# Side-chain replacements in a nanobody designed against a Bacteroidota four-helix bundle protein

Target, a four-helix bundle protein from Bacteroidota (possibly one domain of it): MYTYNFEKLEIWQLSKNLTVMIYNTTKDFPDSEKFGITNQLRRAAVSIPTNIAEGVNKTSEKERSRYLQIAYGSSMEVISLLLISNELNYIYSEDLEKCRIIINEISNKINAYNRKLNTHSKS

Starting binder, a 116-residue nanobody (VHH): QVQLVESGGGLVRTGGSLRLSCAASGSTFSIDKFKWYRQAPGLQREWIATIYSSGKVRYASSVEGRFTGSRENEETVYLYLNNLEPEDTAVYYCEVFIYALVKPYWGQGTQVTVSS

The two are predicted to dock like this:
């Protein structure tokens, strides 16, 4: 059996799903954006699950929280770039709202996790 | 299991028109959007149009004004190809993305050949 611990985490699963959705959505972007907003969106999206997976391997709660904060920042970068993409008419609100729902869930779960870690550290 | 069947391809003269259809079956989840792609020999697949559940359509600049997408119902879309040119010769593919499954599904394609 070849299941890593991060594969069992809901926040990792959600961020993986978001990444797949971003790759599908950006297939429609103009070729002129190949190294522009398309590249930026895909890099930011991939950064979310990779930082979650790396953070879960840390033994220090402080280091785990640091990687989760990086993942949170990347999730904010994704929504920011999607909003810009919508203004540029590269996507419609239907695509944006599907991604927004998942991004909101990811960011809320990261925040809850960070609150838990901070409470544990104080006690 | 989701299945997609494209149809309506064929041989047509330059300046002619065709109507392609894509029919989806076997999905227990709603289909949020259909996409049309085409692939000419030796080239990568090219995005043509996205047809949303609302009926709104977004087009690639290469076909805007000549091609028209429409959605008949939850499972069926059309692509009307007008003023066809030999450069439009390709296999035309339909894709659906099921958000509930986070998974794309592809049809097998329908050949469009435009003769001069």
């Amino acid at each position: 059996m070849y299941t890593y611990n991060f594969e069992k985490l809901e926040i990792w699963q959600l961020s993986k799903n978001l990444t797949v959705m971003i790759y599908n959505t950006t297939k429609d972007f103009p070729d002129s954006e190949k190294f522009g907003i398309t590249n930026q969106l895909r890099r930011a999206a991939v950064s979310i699950p990779t930082n979650i997976a790396e953070g879960v391997n840390k033994t220090s709660e402080k280091e785990r929280s640091r990687y989760l904060q990086i993942a949170y920042g990347s999730s904010m970068e994704v929504i920011s770039l999607l909003l810009i993409s919508n203004e540029l008419n590269y996507i419609y609100s239907e695509d944006l709202e599907k991604c927004r729902i998942i991004i909101n869930e990811i960011s809320n779960k990261i925040n809850a996790y960070n609150r838990k870690l901070n409470t544990h550290s104080k006690s | 299991q989701v299945q997609l069947v494209e149809s309506g391809g064929g041989l047509v003269r330059t300046g002619g028109s065709l109507r392609l259809s894509c029919a989806a079956s076997g999905s227990t989840f709603s289909i949020d959007k259909f996409k049309w792609y085409r692939q000419a020999p030796g080239l990568q697949r090219e995005w043509i149009a996205t047809i949303y559940s609302s009926g709104k359509v977004r087009y690639a600049s290469s076909v805007e004004g000549r091609f028209t997408g429409s959605r008949e119902n939850e499972e069926t879309v059309y692509l009307y190809l007008n003023n066809l040119e030999p450069e439009d010769t390709a296999v035309y593919y339909c894709e659906v993305f099921i958000y509930a499954l986070v998974k794309p599904y592809w049809g097998q394609g329908t050949q469009v050949t435009v003769s001069s």

The site spans two stretches of the target. One is helical, with nonpolar Val20 and Met21 among polar Asn17, Asn24, Lys27 and Asp28. The other runs from a loop bearing Tyr90 and Tyr92 into a helix bearing Glu94, Asp95 and Lys98. All three complementarity-determining regions (CDRs) of the starting binder touch this surface. Numbering is sequential along each chain and follows no antibody convention.

All structures and effects on binding described here come from computation, not experiment. Each trial modifies, and is compared with, the current lead, which is initially the starting binder.

## Trial 1: R58K + E95Q + Y99L

Binder Arg58 (CDR2) forms a salt bridge with target Asp28, lies against Tyr90 and Tyr92, and hydrogen-bonds to the Tyr90 backbone. In CDR3, Glu95 engages target Asn24 and Lys27, while Tyr99 touches target Met21 and Lys98 and hydrogen-bonds to Asp95.

The combination is predicted to weaken binding greatly and is discarded. No reliable complex emerges, so the loss cannot be traced to particular contacts.

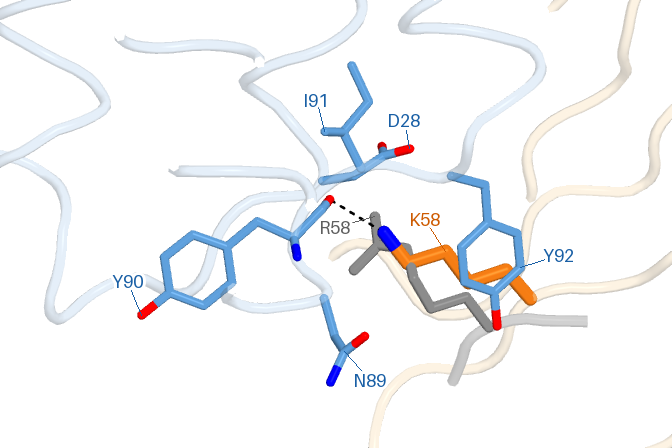
R58K with target Asp28, Tyr90 and Tyr92; in close-ups the old side chain is gray, the new one orange and target residues blue. Dashes in these pictures mark polar contacts in a single prediction; the description keeps to bonds found in a majority of the models.

## Trial 2: V102L

Binder Val102 in CDR3 rests against target Asn17 and Val20.

Predicted affinity decreases, and valine stays. Leucine touches target Asn17 and Met21 but leaves Val20. Binder Glu95 also loses its hydrogen bond to target Asn24, and binder Phe97 its contact with target Met21, suggesting that the longer side chain displaces its CDR3 neighbors.

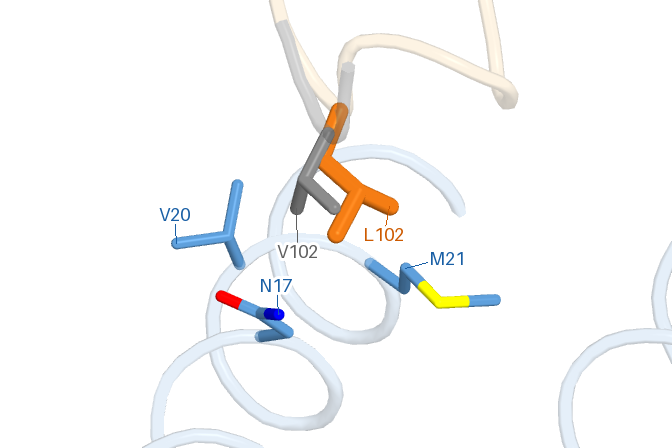
V102L beside target Asn17, Val20 and Met21.

## Trial 3: S53A + K56R + R58K

All three positions lie in CDR2. Ser53 has no persistent target contact, Lys56 touches target Tyr92 and pairs with Glu94, and binder Arg58 links target Asp28 to Tyr90 and Tyr92.

The variant outperforms in silico and becomes the current lead. Ala53 remains out of contact, and Arg56 keeps the lysine's partners. Lys58 lies against target Asp28 and Tyr92 and bonds to the Tyr90 backbone, here without a salt bridge. Binder Lys33 and Trp47 gain hydrogen bonds to target Asn24 and Asp28, respectively, while binder Glu95 loses its bridge to target Lys27. The polar interface may settle more favorably, but no single replacement can be credited.

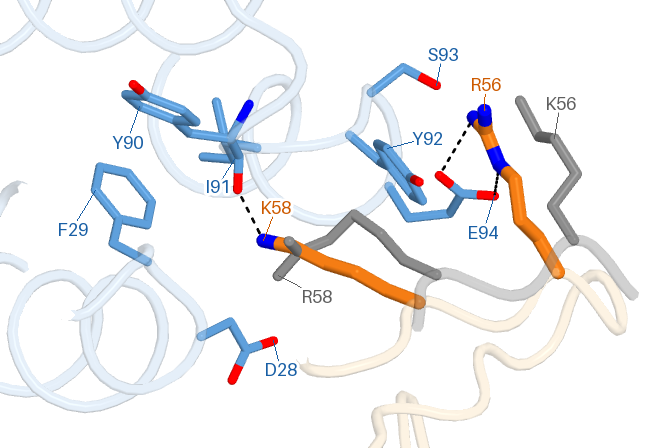
R58K and K56R with target Asp28, Tyr90, Tyr92 and Glu94.

## Trial 4: Y52F + V57N + F97Y

In CDR2, Tyr52 lies across target Tyr92, Glu94 and Asp95, hydrogen-bonding to the last, and binder Val57 only grazes target Tyr92. Phe97 in CDR3 covers target Met21 and Asn24.

This set is strongly disfavored by the calculation and is dropped. Its binding mode is uncertain. Removing a hydroxyl beside an aspartate and adding one beside a methionine could both be costly.

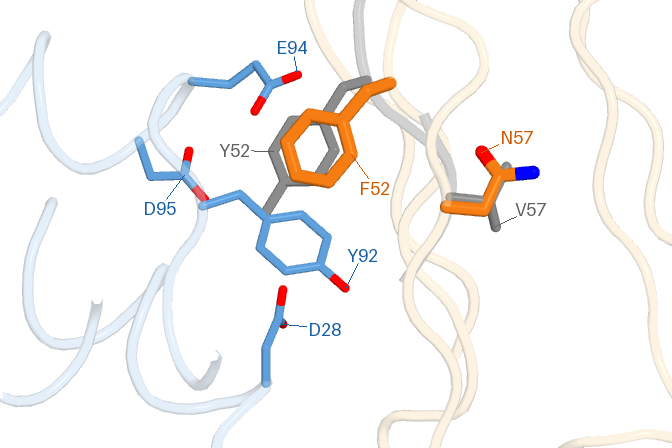
Y52F and V57N, overlaid on the earlier design's pose, with target Tyr92, Glu94 and Asp95.

## Trial 5: Y52D + S54T + V102P

Binder Tyr52 contacts target Tyr92, Glu94 and Asp95, and its CDR2 neighbor Ser54 hydrogen-bonds to target Glu94. Binder Val102 meets target Asn17 and Val20.

Predicted affinity decreases sharply, leaving the current lead in place. The variant cannot be positioned with confidence. Aspartate may be repelled by the target's acidic pair, and proline may distort CDR3.

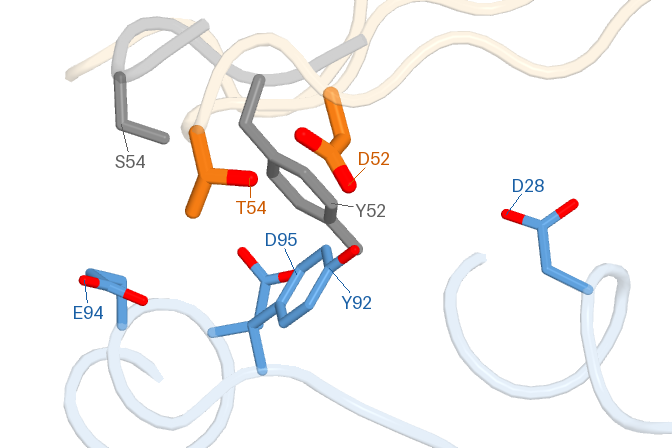
Y52D and S54T near target Tyr92, Glu94 and Asp95.

## Trial 6: D32S + R56T + Y99G

Binder Asp32 (CDR1) and Arg56 form salt bridges with target Lys98 and Glu94, respectively. Binder Tyr99 spans target Met21, Asp95 and Lys98.

Together the replacements are predicted to be very harmful, and none is kept. No dependable pose results, plausibly because two complementary charges and a large aromatic surface disappear at once.

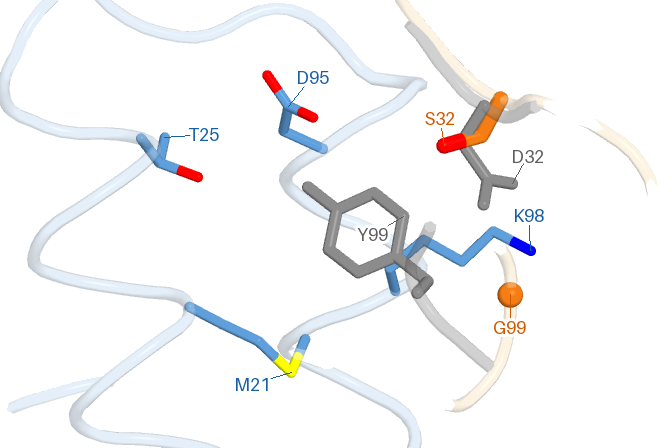
Y99G and D32S, placed on the earlier design's pose, with target Met21, Asp95 and Lys98.

## Trial 7: P104G

Binder Pro104, late in CDR3, makes no lasting contact with the target.

The replacement is predicted to strengthen binding and joins the current lead. Glycine makes no lasting contact either, so contacts do not explain the gain. Freeing the backbone from the proline ring might help the loop settle.

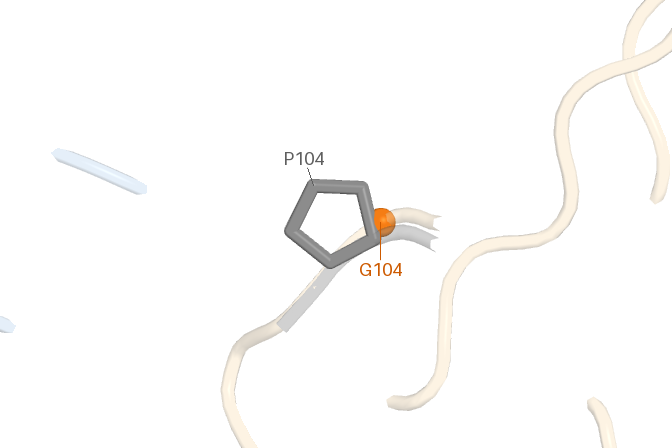
P104G, with no target residue near enough to be drawn.

## Trial 8: Y52H + F97I + Y99L

Three binder aromatics change. Tyr52 contacts target Glu94 and Asp95; Phe97 covers target Val20, Met21 and Asn24; and Tyr99 meets target Met21, Asp95 and Lys98.

The variant underperforms badly in silico and is set aside. Its placement is unresolved. The smaller side chains probably cover less of the site, and both tyrosine hydroxyls facing target Asp95 are gone.

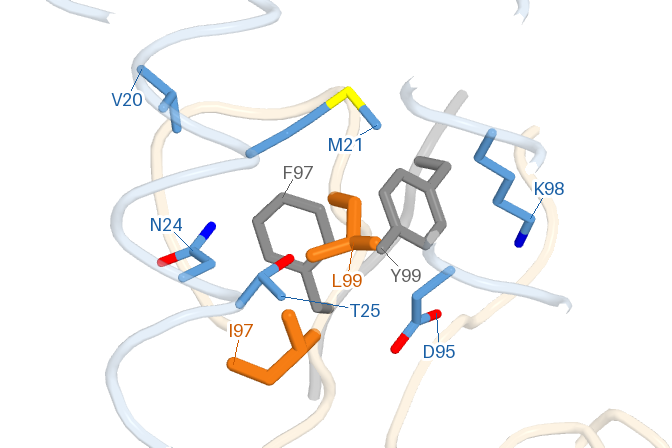
Y99L and F97I with target Val20, Met21, Asn24, Asp95 and Lys98.

## Trial 9: T28E + S30P + L101I + K103R

Binder Thr28 and Ser30 lie in CDR1, and Leu101 and Lys103 in CDR3. None touches the target consistently.

The set is favored by the calculation, and all four replacements enter the current lead. The new residues also lack steady contacts, but binder Val102 now reaches target Met21 as well as Asn17 and Val20. An indirect effect on loop shape is plausible, although its source is not isolated.

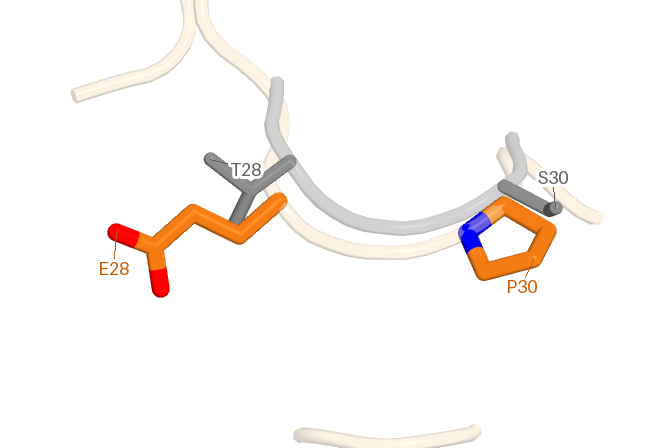
T28E and S30P, with no target residue within drawing range.

## Trial 10: K33H + S54H + R56L + Y99Q

Binder Lys33 (CDR1) hydrogen-bonds to target Asn24 and pairs with Asp95. Binder Ser54 and Arg56 both engage target Glu94, the arginine also reaching Tyr92 and Ser93. Binder Tyr99 contacts target Met21, Asp95 and Lys98.

A large decrease in predicted affinity follows, and the current lead stands. No well-defined complex is obtained. Losing two positive charges opposite an acidic patch is a likely contributor.

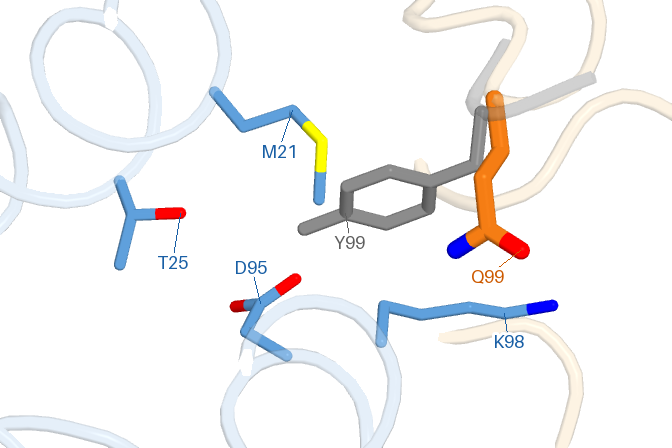
Y99Q, superimposed on the earlier design's pose, with target Met21, Asp95 and Lys98.

## Trial 11: R56D

Binder Arg56 lies against target Tyr92, hydrogen-bonds to Ser93 and forms a salt bridge with Glu94.

Charge reversal is predicted to be harmful, so arginine is retained. Aspartate holds none of these contacts, and the salt bridges from binder Asp32 to target Lys98 and from binder Lys58 to target Asp28, both present in the current lead, also vanish. The short acidic side chain probably cannot reach the tyrosine and is repelled by the glutamate.

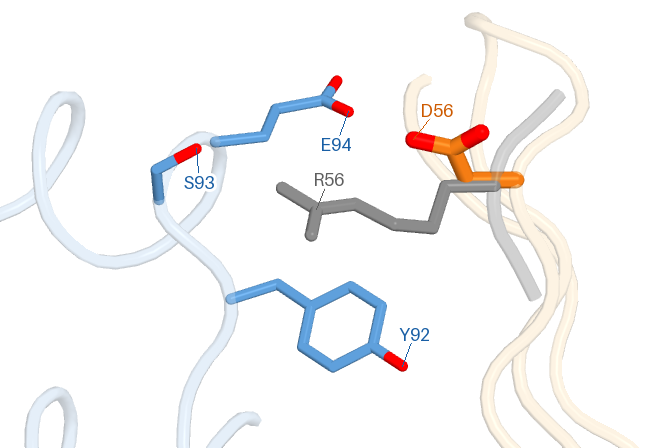
R56D beside target Tyr92, Ser93 and Glu94.

## Trial 12: R56K + K58R + F97Y + G104S

Binder Arg56 contacts target Tyr92, Ser93 and Glu94, and binder Lys58 contacts target Asp28, Tyr90 and Tyr92; both revert to their starting residues. In CDR3, Phe97 covers target Val20, Met21 and Asn24, while Gly104 has no steady partner.

The calculation strongly disfavors the variant, which is not adopted. Arg58 adds contacts, but Lys56 loses target Ser93, Tyr97 retains only target Asn24, and Ser104 merely brushes that asparagine. Binder Asp32 and Val102 lose target Lys98 and Met21, respectively. Poorer coverage of the nonpolar patch may outweigh the additions.

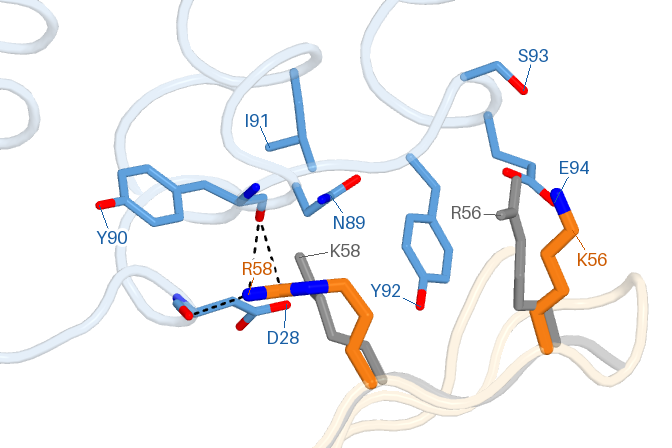
K58R and R56K with target Asp28, Tyr90, Tyr92, Ser93 and Glu94.

## Trial 13: E95Y

In the current lead, binder Glu95 hydrogen-bonds to target Asn24 and again pairs with Lys27.

Tyrosine is predicted to weaken binding and is not carried forward. It preserves the hydrogen bond but cannot form the salt bridge. Binder framework residue Tyr37 also parts from target Lys27, and binder Lys58 loses its bridge to target Asp28. Both lost charge and added bulk may matter.

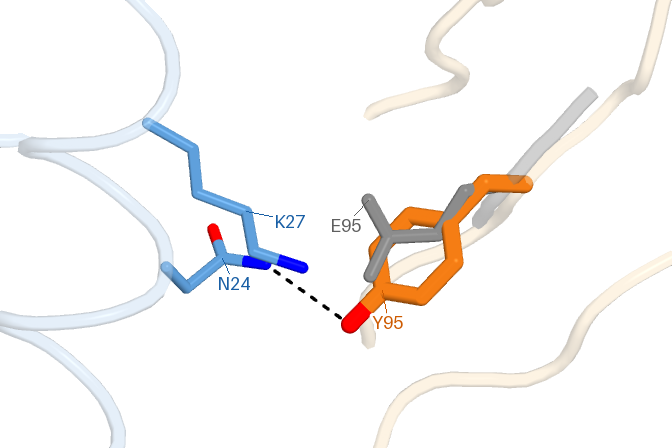
E95Y with target Asn24 and Lys27.

## Trial 14: K33S + R56Y + V102A

Binder Lys33 engages target Asn24 and Asp95, and binder Arg56 engages target Tyr92, Ser93 and Glu94. Binder Val102 sits against target Asn17, Val20 and Met21.

In silico, the variant underperforms by a wide margin and is rejected. No trustworthy pose is available, but the removal of two salt-bridging charges and some nonpolar surface could account for the result.

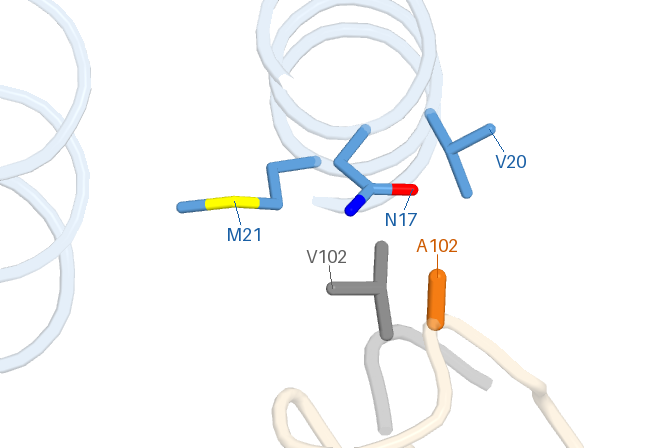
V102A, overlaid on the earlier design's pose, with target Asn17, Val20 and Met21.

## Trial 15: K35Y + S54R + R56K + V102H

Binder Lys35 (CDR1) hydrogen-bonds to the side chain and backbone of target Asn24 and pairs with Asp28. Binder Ser54 and Arg56 share target Glu94, and binder Val102 touches target Asn17, Val20 and Met21.

Predicted affinity decreases steeply, and the current lead is unchanged. The bound arrangement is undetermined. Bulkier residues at binder positions 35, 54 and 102 may crowd the interface, and tyrosine cannot replace the lysine's charge.

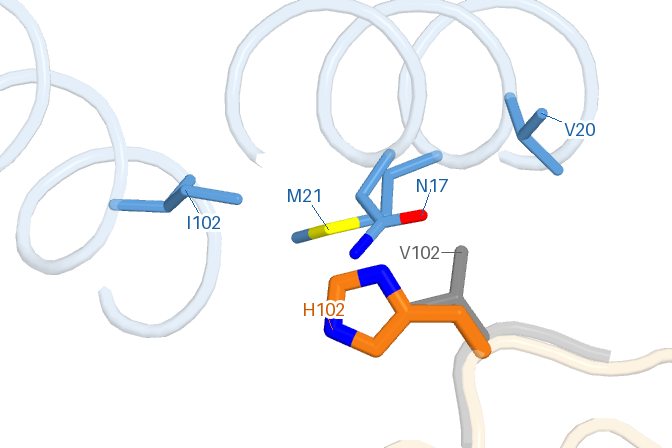
V102H, placed on the earlier design's pose, with target Asn17, Val20, Met21 and Ile102.

## Trial 16: E28V + I31D + K58R + V102F

Binder Glu28 and Ile31 in CDR1 have no stable target partners. Binder Lys58 engages target Asp28, Tyr90 and Tyr92, and binder Val102 meets target Asn17, Val20 and Met21.

The combination is predicted to be markedly harmful and is discarded. Binder Asp31 gains a salt bridge to target Lys98 as binder Asp32 loses its own. Arg58 adds packing against target Tyr90, while Phe102 exchanges target Val20 for target Ile102. Binder Lys33 packs less against target Asp95, and binder Arg56 loses target Ser93. The new contacts appear to come at the expense of existing ones.

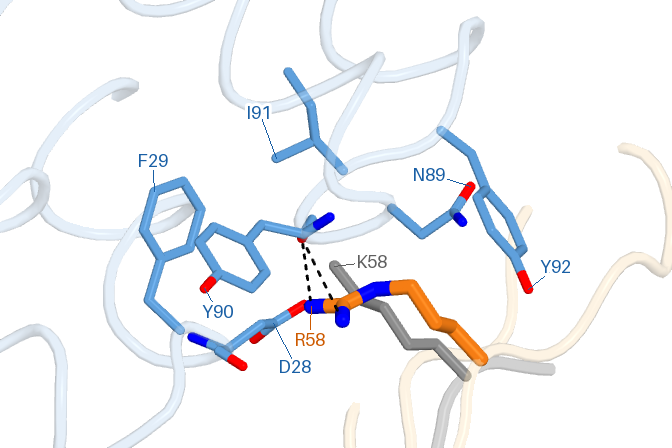
K58R among target Asp28, Tyr90 and Tyr92.

## Trial 17: D32E + K33H + T50S + R56Q

Binder Asp32, Lys33 and Arg56 form salt bridges with target Lys98, Asp95 and Glu94, respectively. Thr50 in CDR2 hydrogen-bonds to target Asp28.

The set is predicted to weaken binding substantially and is not retained. Glu32 and Ser50 preserve their predecessors' interactions, but His33 keeps only a hydrogen bond to target Asp95, and Gln56 only touches target Tyr92. Binder Lys35 and Trp47 lose polar links to target Asp28, and binder Tyr37 leaves target Lys27. Reduced charge complementarity is a likely cause.

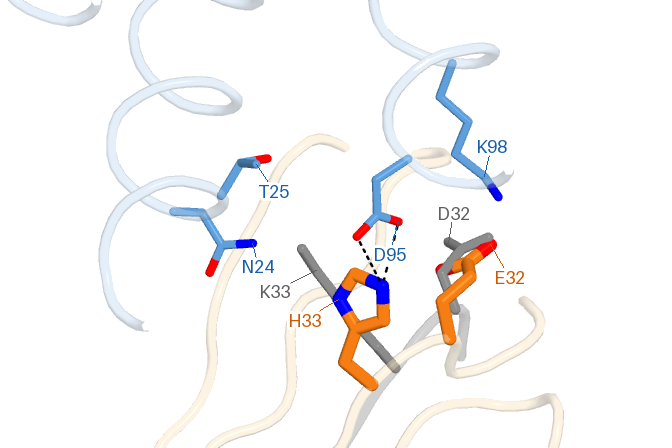
K33H and D32E with target Asn24, Asp95 and Lys98.

## Final design and the target's preferences

The best design is the trial 9 variant, carrying T28E + S30P + S53A + K56R + R58K + L101I + K103R + P104G from trials 3, 7 and 9. It far outperforms the starting binder in silico, and its interface is modelled with confidence.

Final sequence: QVQLVESGGGLVRTGGSLRLSCAASGSEFPIDKFKWYRQAPGLQREWIATIYASGRVKYASSVEGRFTGSRENEETVYLYLNNLEPEDTAVYYCEVFIYAIVRGYWGQGTQVTVSS

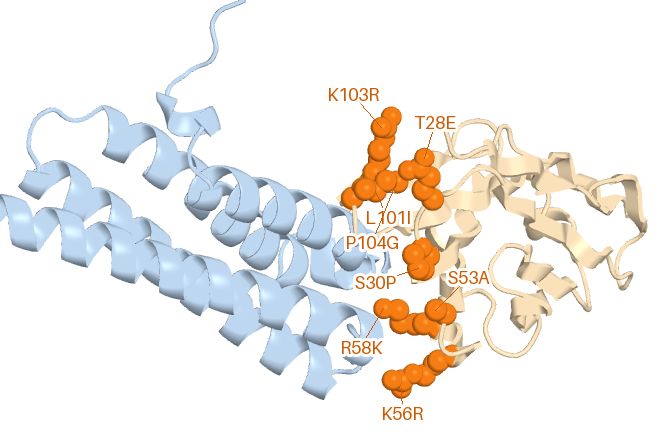
The whole final complex, with the target pale blue, the binder pale orange and side chains that differ from the start as orange spheres.

The predictions favor complementary charges across the site. Binder Lys33 faces target Asp95, Arg56 faces target Glu94, and Lys35 and Lys58 share target Asp28, supported by hydrogen bonds from binder Trp47 and Thr50. Acidic binder residues Asp32 and Glu95 meet target Lys98 and Lys27. Single replacements support this pattern at binder positions 56 and 95; elsewhere it is inferred from contacts and combined changes.

They also favor keeping the binder's aromatics: Tyr52 and Tyr99, which combine packing with hydrogen bonds to target Asp95, and Phe97 over target Val20 and Met21. Beside that patch, compact valine suits binder position 102 better than leucine. The predicted gains come with charge-preserving exchanges and changes to loop residues outside direct contact.

The calculations argue against an acidic residue at binder position 56, tyrosine at 95, extra bulk at 102, and combinations that strip away salt bridges or aromatic rings. Added contacts alone are a poor guide, since they can accompany losses elsewhere in the interface.